The target is a bacterial orotate phosphoribosyltransferase.

Target sequence: METREKQLLDLLFERSYEERDVILTSGKRSKYYIDGKQTTLHPKGATLVGELFYERIRASGVRVDAVGGPTLGADPIVTAITIASYLRRDPIPGFIIRKEPKKHGTMQWIEGVKSLFPGASVVLVEDVMTTGGSLLKAVRVVRELGYRVSLAGVLVDRLEGGREALEAESVPFFSLFTIEDLKNRGMDA

Starting nanobody (the binder), numbered sequentially along its chain: QVQLQESGGGLVQAGGSLRLSCAASAALSSFDVVGWYRQAPGKERAAAAAADKDGETWAADSVKGRFTISRDNAKNTVYLQMNSLKPEDTAVYYCAAANRREFNDMYWGQGTQVTVSS

This is the structural model for those sequences.
Amino acid sequence: METREKQLLDLLFERSYEERDVILTSGKRSKYYIDGKQTTLHPKGATLVGELFYERIRASGVRVDAVGGPTLGADPIVTAITIASYLRRDPIPGFIIRKEPKKHGTMQWIEGVKSLFPGASVVLVEDVMTTGGSLLKAVRVVRELGYRVSLAGVLVDRLEGGREALEAESVPFFSLFTIEDLKNRGMDA
Amino acid sequence: QVQLQESGGGLVQAGGSLRLSCAASAALSSFDVVGWYRQAPGKERAAAAAADKDGETWAADSVKGRFTISRDNAKNTVYLQMNSLKPEDTAVYYCAAANRREFNDMYWGQGTQVTVSS
């Protein structure tokens, strides 16, 4: 029987990971394409993502009052975590950070505002991280709204500087997988 | 039914101080967290300071070192001491209290205006 981590890696490799270009005999580099939503919107993928993110968040020992992330890639991950937490009788409510503020309302950047309260410590998640720009924007939005960011986590880290950028902003970081995990899985296939 | 009543707002010059009070109709120990939000003109409501039932306090980066939250359980009152006030602190300040049970319910006060003149 395979571990949940291996099952998720296999699903990511099969559904979300593509080598778009080939390496020609001339030595031209290929580009790696990752669409995390092909896995996070899959029934098995959503289940595994929710469970593994939940466990990594609780294993970190940080205070977690809510989990959120930048739309759209984070949305299924946030929901999956909320479901996993509820089934474990250890609820973590969720929220969504919009790309643009609402026209009306008391918290224009946030969907799920009832998940938050003064001084809340939140975990921010995303499906695939490149440079970290999307997550860093989310960190800054959340901090400007008066909340604390205790941890950030991603499904796949492409190793393009995002971890360093988050750590420079004093945000602890984890990833379930890196681009190297997917490349290595392809070699073993 | 929980009621929160703010007082202490008003007009103050930059560099000055104000103390906001929030009287609760229920024991403060019955809430997991109490705190203050503020809504400045043209901005959305943001959390400013909080205290939990274990006595830990928090303040947003924009007010850290200048605002101090405290509570008086005997009076069922939460205070926000605001020092070194800036024009940017001009906002309606709302008291809030919440319980972190299965569903985070939040109770709100009516709000009190703080205006900081330059």

All structures and effects on binding here are computed estimates, and none has been tested by experiment.

Problem. The starting design is the first reference. Determine whether predicted binding rises after changing its valine 33 to isoleucine and methionine 106 to phenylalanine.

Solution. No, it falls sharply. In the reference, Val33 in CDR1 rests against the target's Phe117, and Met106 in CDR3 covers Phe117 and Pro118. The mutant finds no reliable docking position. Both replacements are hydrophobic but larger, so either might crowd this patch.

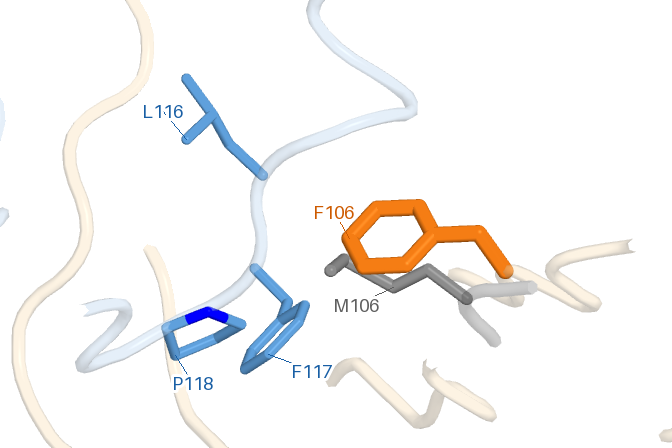
Methionine 106 to phenylalanine near target Leu116, Phe117 and Pro118, with the old side chain gray, the new one orange and target residues blue. Dashes in these pictures mark polar contacts in a single prediction; the text goes by what most predictions agree on, which may be fewer bonds.

Problem. Is the aspartate 52 to isoleucine mutant a stronger predicted binder than the reference?

Solution. No, much weaker. Asp52 in CDR2 forms a salt bridge with the target's Arg63, and isoleucine has no charge to offer in its place. Losing that pairing plausibly explains why the mutant cannot be placed with confidence.

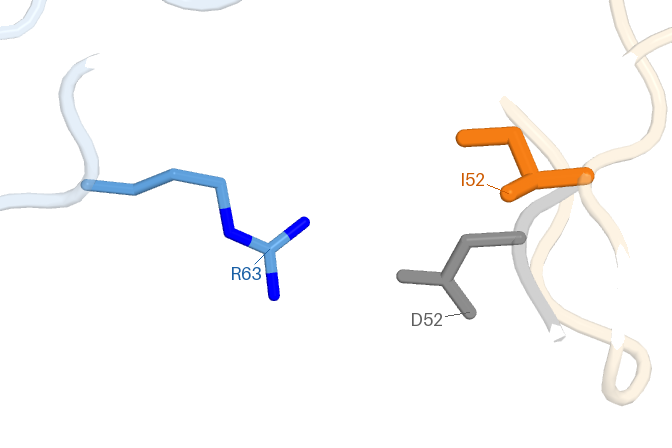
Aspartate 52 to isoleucine beside target Arg63.

Problem. With valine 33 to leucine and glycine 35 to alanine, is modeled binding tightened or loosened?

Solution. Greatly loosened, by the look of it. These CDR1 positions face the target's Phe117 and Pro118, with Gly35 only grazing the proline. No dependable complex emerges. Both mutants that enlarge Val33 fare badly, suggesting limited room, although each carries a second change.

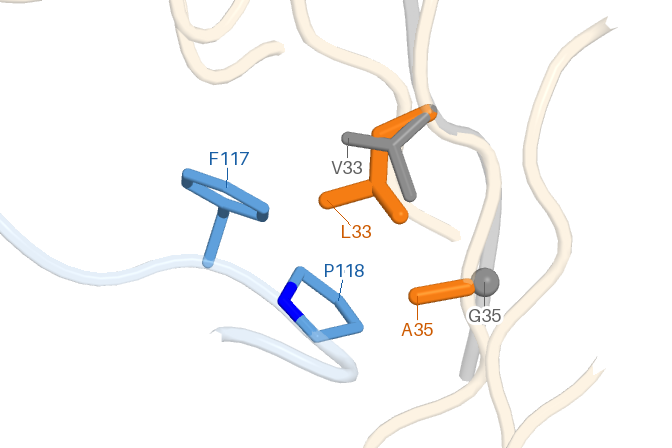
Valine 33 to leucine and glycine 35 to alanine, overlaid on the reference pose near target Phe117 and Pro118.

Problem. Before I order alanine 50 to isoleucine with asparagine 104 to glutamine, tell me: is the pair expected to hurt binding?

Solution. Yes, predicted binding suffers badly. Ala50 in CDR2 sits against the target's Pro118, while Asn104 in CDR3 brushes target Pro93, Lys114, Ser115 and Phe117. The mutant's placement is uncertain. A branched isoleucine may not fit where a methyl group does, but the longer glutamine could also be responsible.

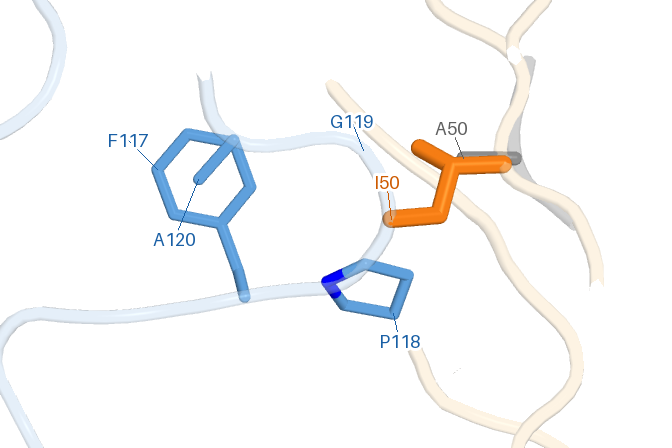
Alanine 50 to isoleucine, overlaid on the reference pose near target Phe117, Pro118 and Gly119.

Problem. Does tryptophan 58 to serine enhance predicted binding?

Solution. Yes, it does, and this mutant becomes the reference. Trp58 in CDR2 lies across the target's Gly119, Gly146 and Arg148, whereas serine just skims Gly119 and Arg148. Elsewhere, the binder's Phe103 gains contact with target Pro93. Less contact at 58 does not itself explain a gain; perhaps removing the large indole lets the binder seat more comfortably.

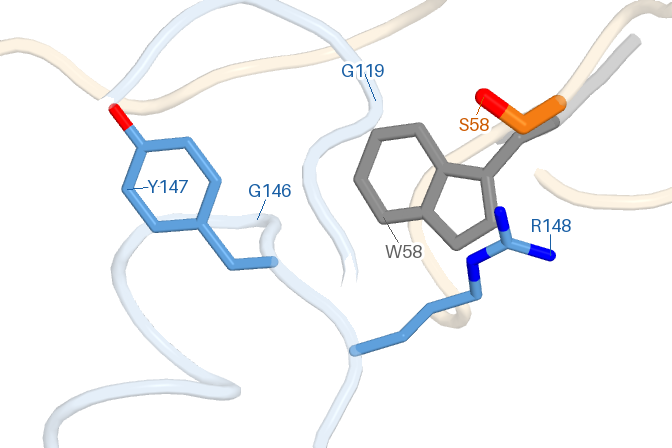
Tryptophan 58 to serine near target Gly119, Gly146 and Arg148.

Problem. Would a mutant with alanine 50 to arginine and arginine 100 to phenylalanine outcompete the reference in the model?

Solution. No, plausibly it would lose by a wide margin. Arg100 in CDR3 makes a salt bridge with the target's Asp65 and leans on Phe117. Phenylalanine cannot keep that bridge, and Arg50 brings a long, charged chain to the close contact with target Pro118. Either could explain the lack of a convincing pose.

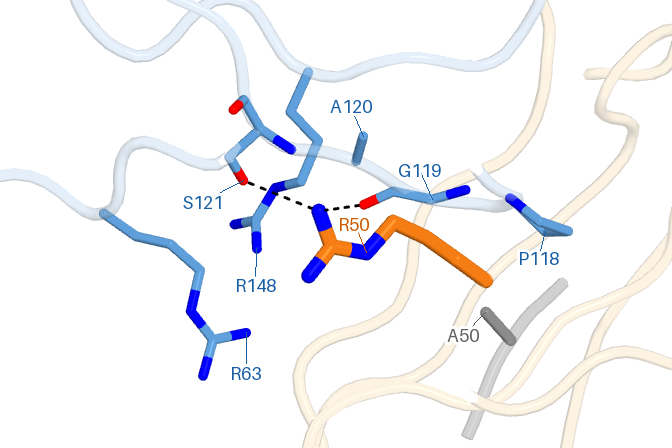
Alanine 50 to arginine near target Arg63, Pro118 and Arg148.

Problem. Determine whether computed binding rises after glycine 35 to asparagine and phenylalanine 103 to tyrosine.

Solution. No, it drops steeply, and the docking becomes unreliable. Asparagine adds polar bulk where Gly35 grazes the target's Pro118. Tyrosine adds a hydroxyl to the CDR3 ring that meets target Pro93. Both may put polar groups against nonpolar surface, and their effects cannot be separated.

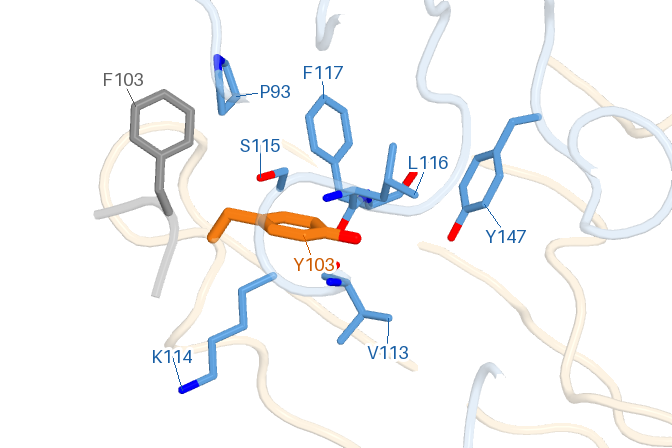
Phenylalanine 103 to tyrosine, overlaid on the reference pose near target Pro93, Lys114 and Phe117.

Problem. Is the mutant with arginine 100 to asparagine and asparagine 104 to glutamate predicted to bind more strongly than the reference?

Solution. No, far more weakly, with no trustworthy pose. Asn100 is neutral and short, a poor substitute for an arginine that reaches the target's Asp65 and Phe117. Asn104 only brushes target Lys114 here, and an acid placed near that lysine evidently does not rescue the pair.

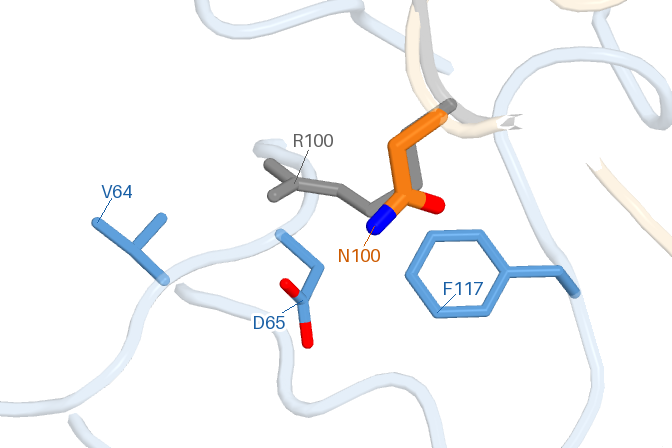
Arginine 100 to asparagine, overlaid on the reference pose near target Asp65 and Phe117.

Problem. With alanine 98 to glycine and arginine 100 to phenylalanine, is predicted binding tightened or loosened?

Solution. Apparently much loosened, and no clear binding mode remains. Ala98 in CDR3 lightly touches the target's Phe117, and glycine removes that methyl group. Every mutant that replaces Arg100 fares poorly, which points to its salt bridge with target Asp65, though none tests it alone.

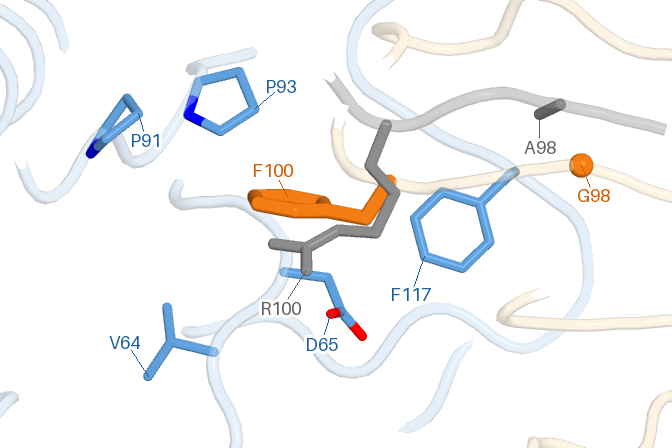
Arginine 100 to phenylalanine and alanine 98 to glycine near target Asp65, Pro93 and Phe117.

Problem. Before serine 58 to glycine and alanine 96 to glycine go on the order sheet, tell me: do they hurt modeled binding?

Solution. Yes, it suffers severely. Ser58 skims the target's Gly119 and Arg148, and Ala96, at the base of CDR3, skims Pro118. Such faint contacts hardly explain why the mutant has no settled pose. The added glycines may make the binder's backbone too flexible.

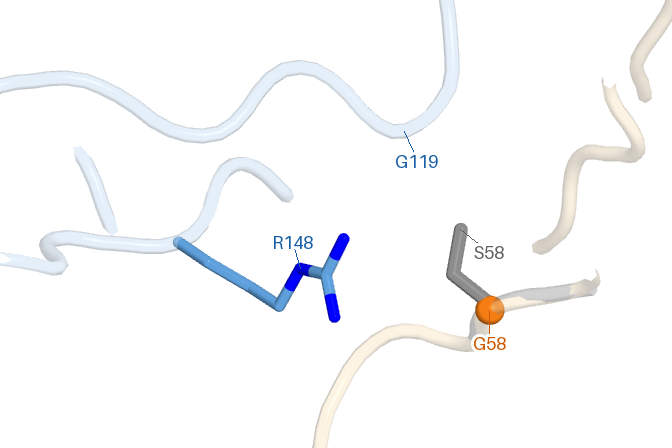
Serine 58 to glycine, overlaid on the reference pose near target Gly119 and Arg148.

Problem. Does the mutant with alanine 98 to valine and methionine 106 to glutamine enhance computed binding?

Solution. Yes, it does, and both changes enter the reference. Val98 presses on the target's Phe117, which alanine only grazed. Gln106 trades methionine's nonpolar contacts for a hydrogen bond to the backbone of target Leu116. The binder's framework Tyr37 switches its hydrogen bond from target Tyr147 to that same backbone and gains contact with Phe117, while binder Phe103 leaves Pro93. Closer packing and backbone pairing probably help, but neither change can take sole credit.

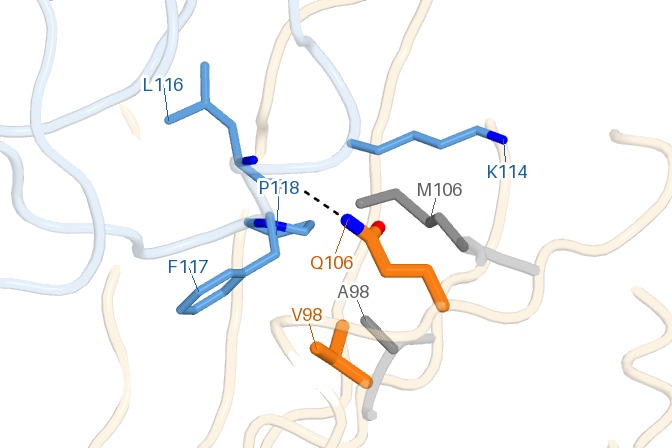
Methionine 106 to glutamine and alanine 98 to valine near target Leu116, Phe117 and Pro118.

Problem. Would a mutant with threonine 57 to isoleucine and serine 58 to phenylalanine be expected to outcompete the reference?

Solution. No, plausibly it would lose. In CDR2, Ile57 makes a faint new contact with the target's Arg148, and Phe58 covers Gly119, Gly146 and Arg148. The binder's Glu56 gains salt bridges to target Arg63 and Arg148, while its Ala60 loses Gly146. These mostly added contacts do not explain the decline.

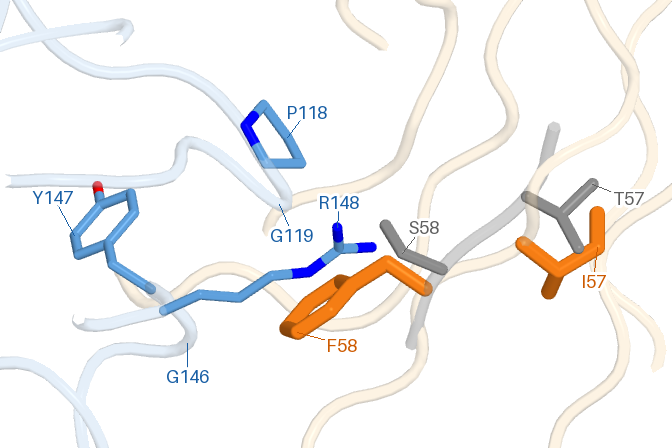
Serine 58 to phenylalanine and threonine 57 to isoleucine near target Gly119, Gly146 and Arg148.

Problem. Determine whether predicted binding rises after serine 58 to phenylalanine alone.

Solution. No, it stays about flat, and the reference keeps Ser58. The ring lies against the target's Arg63, Gly119 and Arg148, yet this extra contact brings no clear benefit. Since phenylalanine is tolerated, Ile57 is the likelier cause of the previous decline.

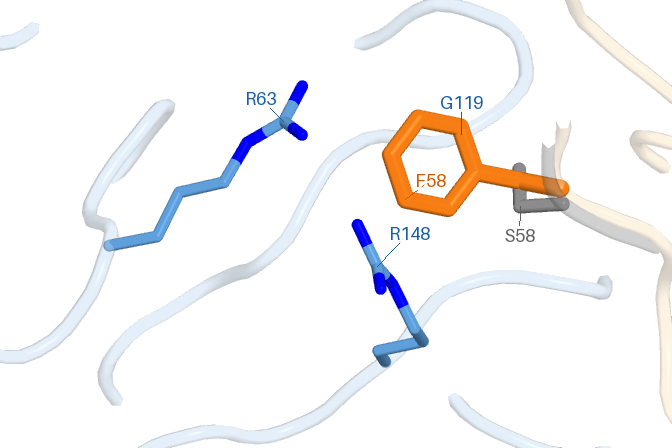
Serine 58 to phenylalanine near target Arg63, Gly119 and Arg148.

Problem. Is the mutant with serine 58 to phenylalanine and aspartate 105 to lysine a stronger predicted binder than the reference?

Solution. Yes, stronger, and it becomes the reference. Phe58 covers the target's Gly119, Gly146 and Arg148, and the binder's Asn104 gains a hydrogen bond to the backbone of target Asp65. Phe58 alone is neutral, so Lys105 seems to make the difference, at least in this pairing. Neither residue at 105 steadily touches the target, so the effect may come through CDR3 shape or overall charge.

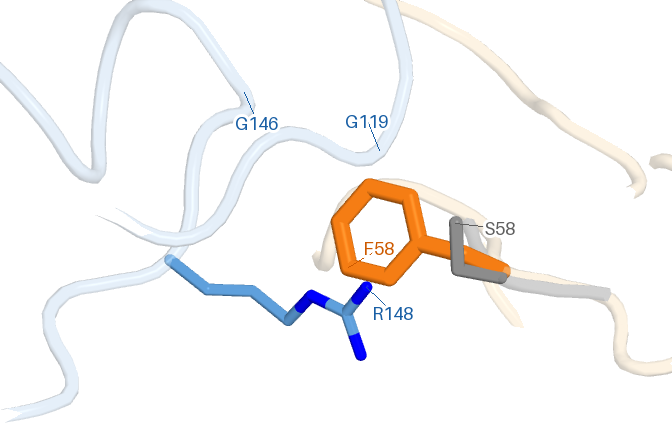
Serine 58 to phenylalanine near target Gly119, Gly146 and Arg148.

Problem. With phenylalanine 58 to isoleucine and asparagine 104 to glutamate, is modeled binding tightened or loosened?

Solution. Loosened, by the look of it. Ile58 keeps the target's Gly119 and Arg148 but loses Gly146. Glu104 gives up asparagine's hydrogen bonds to the backbone of target Asp65 and Ser115, along with its Phe117 contact. The binder's Phe103 also comes away from target Tyr86 and Pro91, and a new salt bridge from binder Glu56 to target Arg63 does not compensate. Glutamate's side chain cannot donate hydrogen bonds, making it a plausible culprit, though Ile58 may contribute.

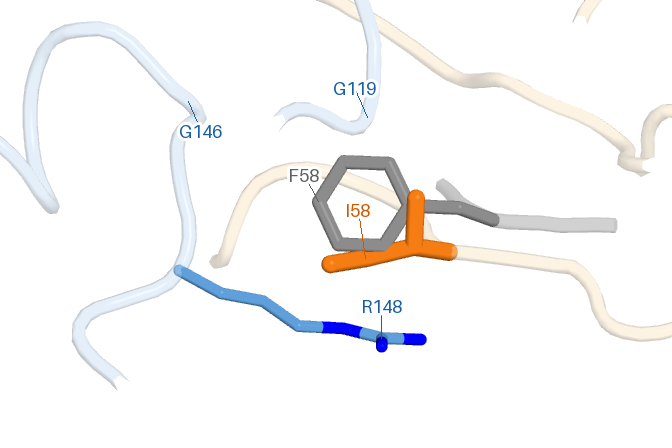
Phenylalanine 58 to isoleucine near target Gly119, Gly146 and Arg148.

The best design carries tryptophan 58 to phenylalanine, alanine 98 to valine, aspartate 105 to lysine and methionine 106 to glutamine. It is predicted to bind far better than the start, with a confidently modeled interface.

Final sequence: QVQLQESGGGLVQAGGSLRLSCAASAALSSFDVVGWYRQAPGKERAAAAAADKDGETFAADSVKGRFTISRDNAKNTVYLQMNSLKPEDTAVYYCAAVNRREFNKQYWGQGTQVTVSS

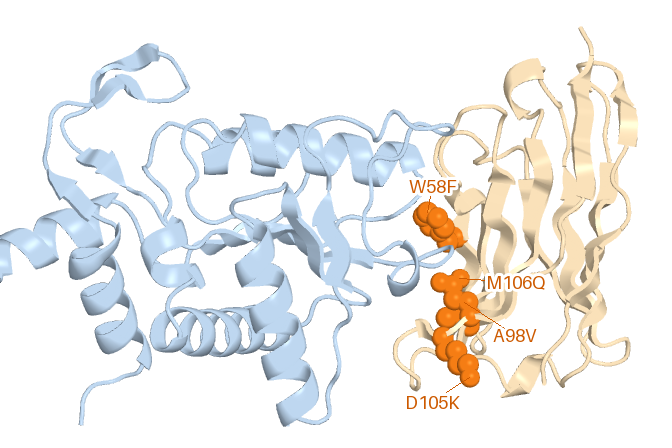
The final complex, with the target pale blue, the binder pale orange and side chains that differ from the start as orange spheres.

The predictions favor a binder that closely surrounds the target's loop from Leu116 to Gly119. Binder Val33, Tyr37 and Val98 enclose Phe117, and small alanines at 47, 50 and 96 meet Pro118. Hydrogen-bonding side chains engage the target's backbone: Tyr37 and Gln106 at Leu116, Asn104 at Asp65 and Ser115, and framework Glu44 at Trp109 and Ile110. Binder Arg100 supplies a positive charge for target Asp65, and Phe103 an aromatic ring for Tyr86 and Pro91. Binder position 58 accepts serine or phenylalanine, and lysine is favored at 105 alongside Phe58.

The predictions discourage isoleucine at binder position 52, even though the Asp52 salt bridge is absent from the final interface, and probably at 57. On evidence from paired changes only, they also discourage extra bulk at 33, 35 and 50, new glycines at 58, 96 and 98, and replacing Arg100 or Asn104.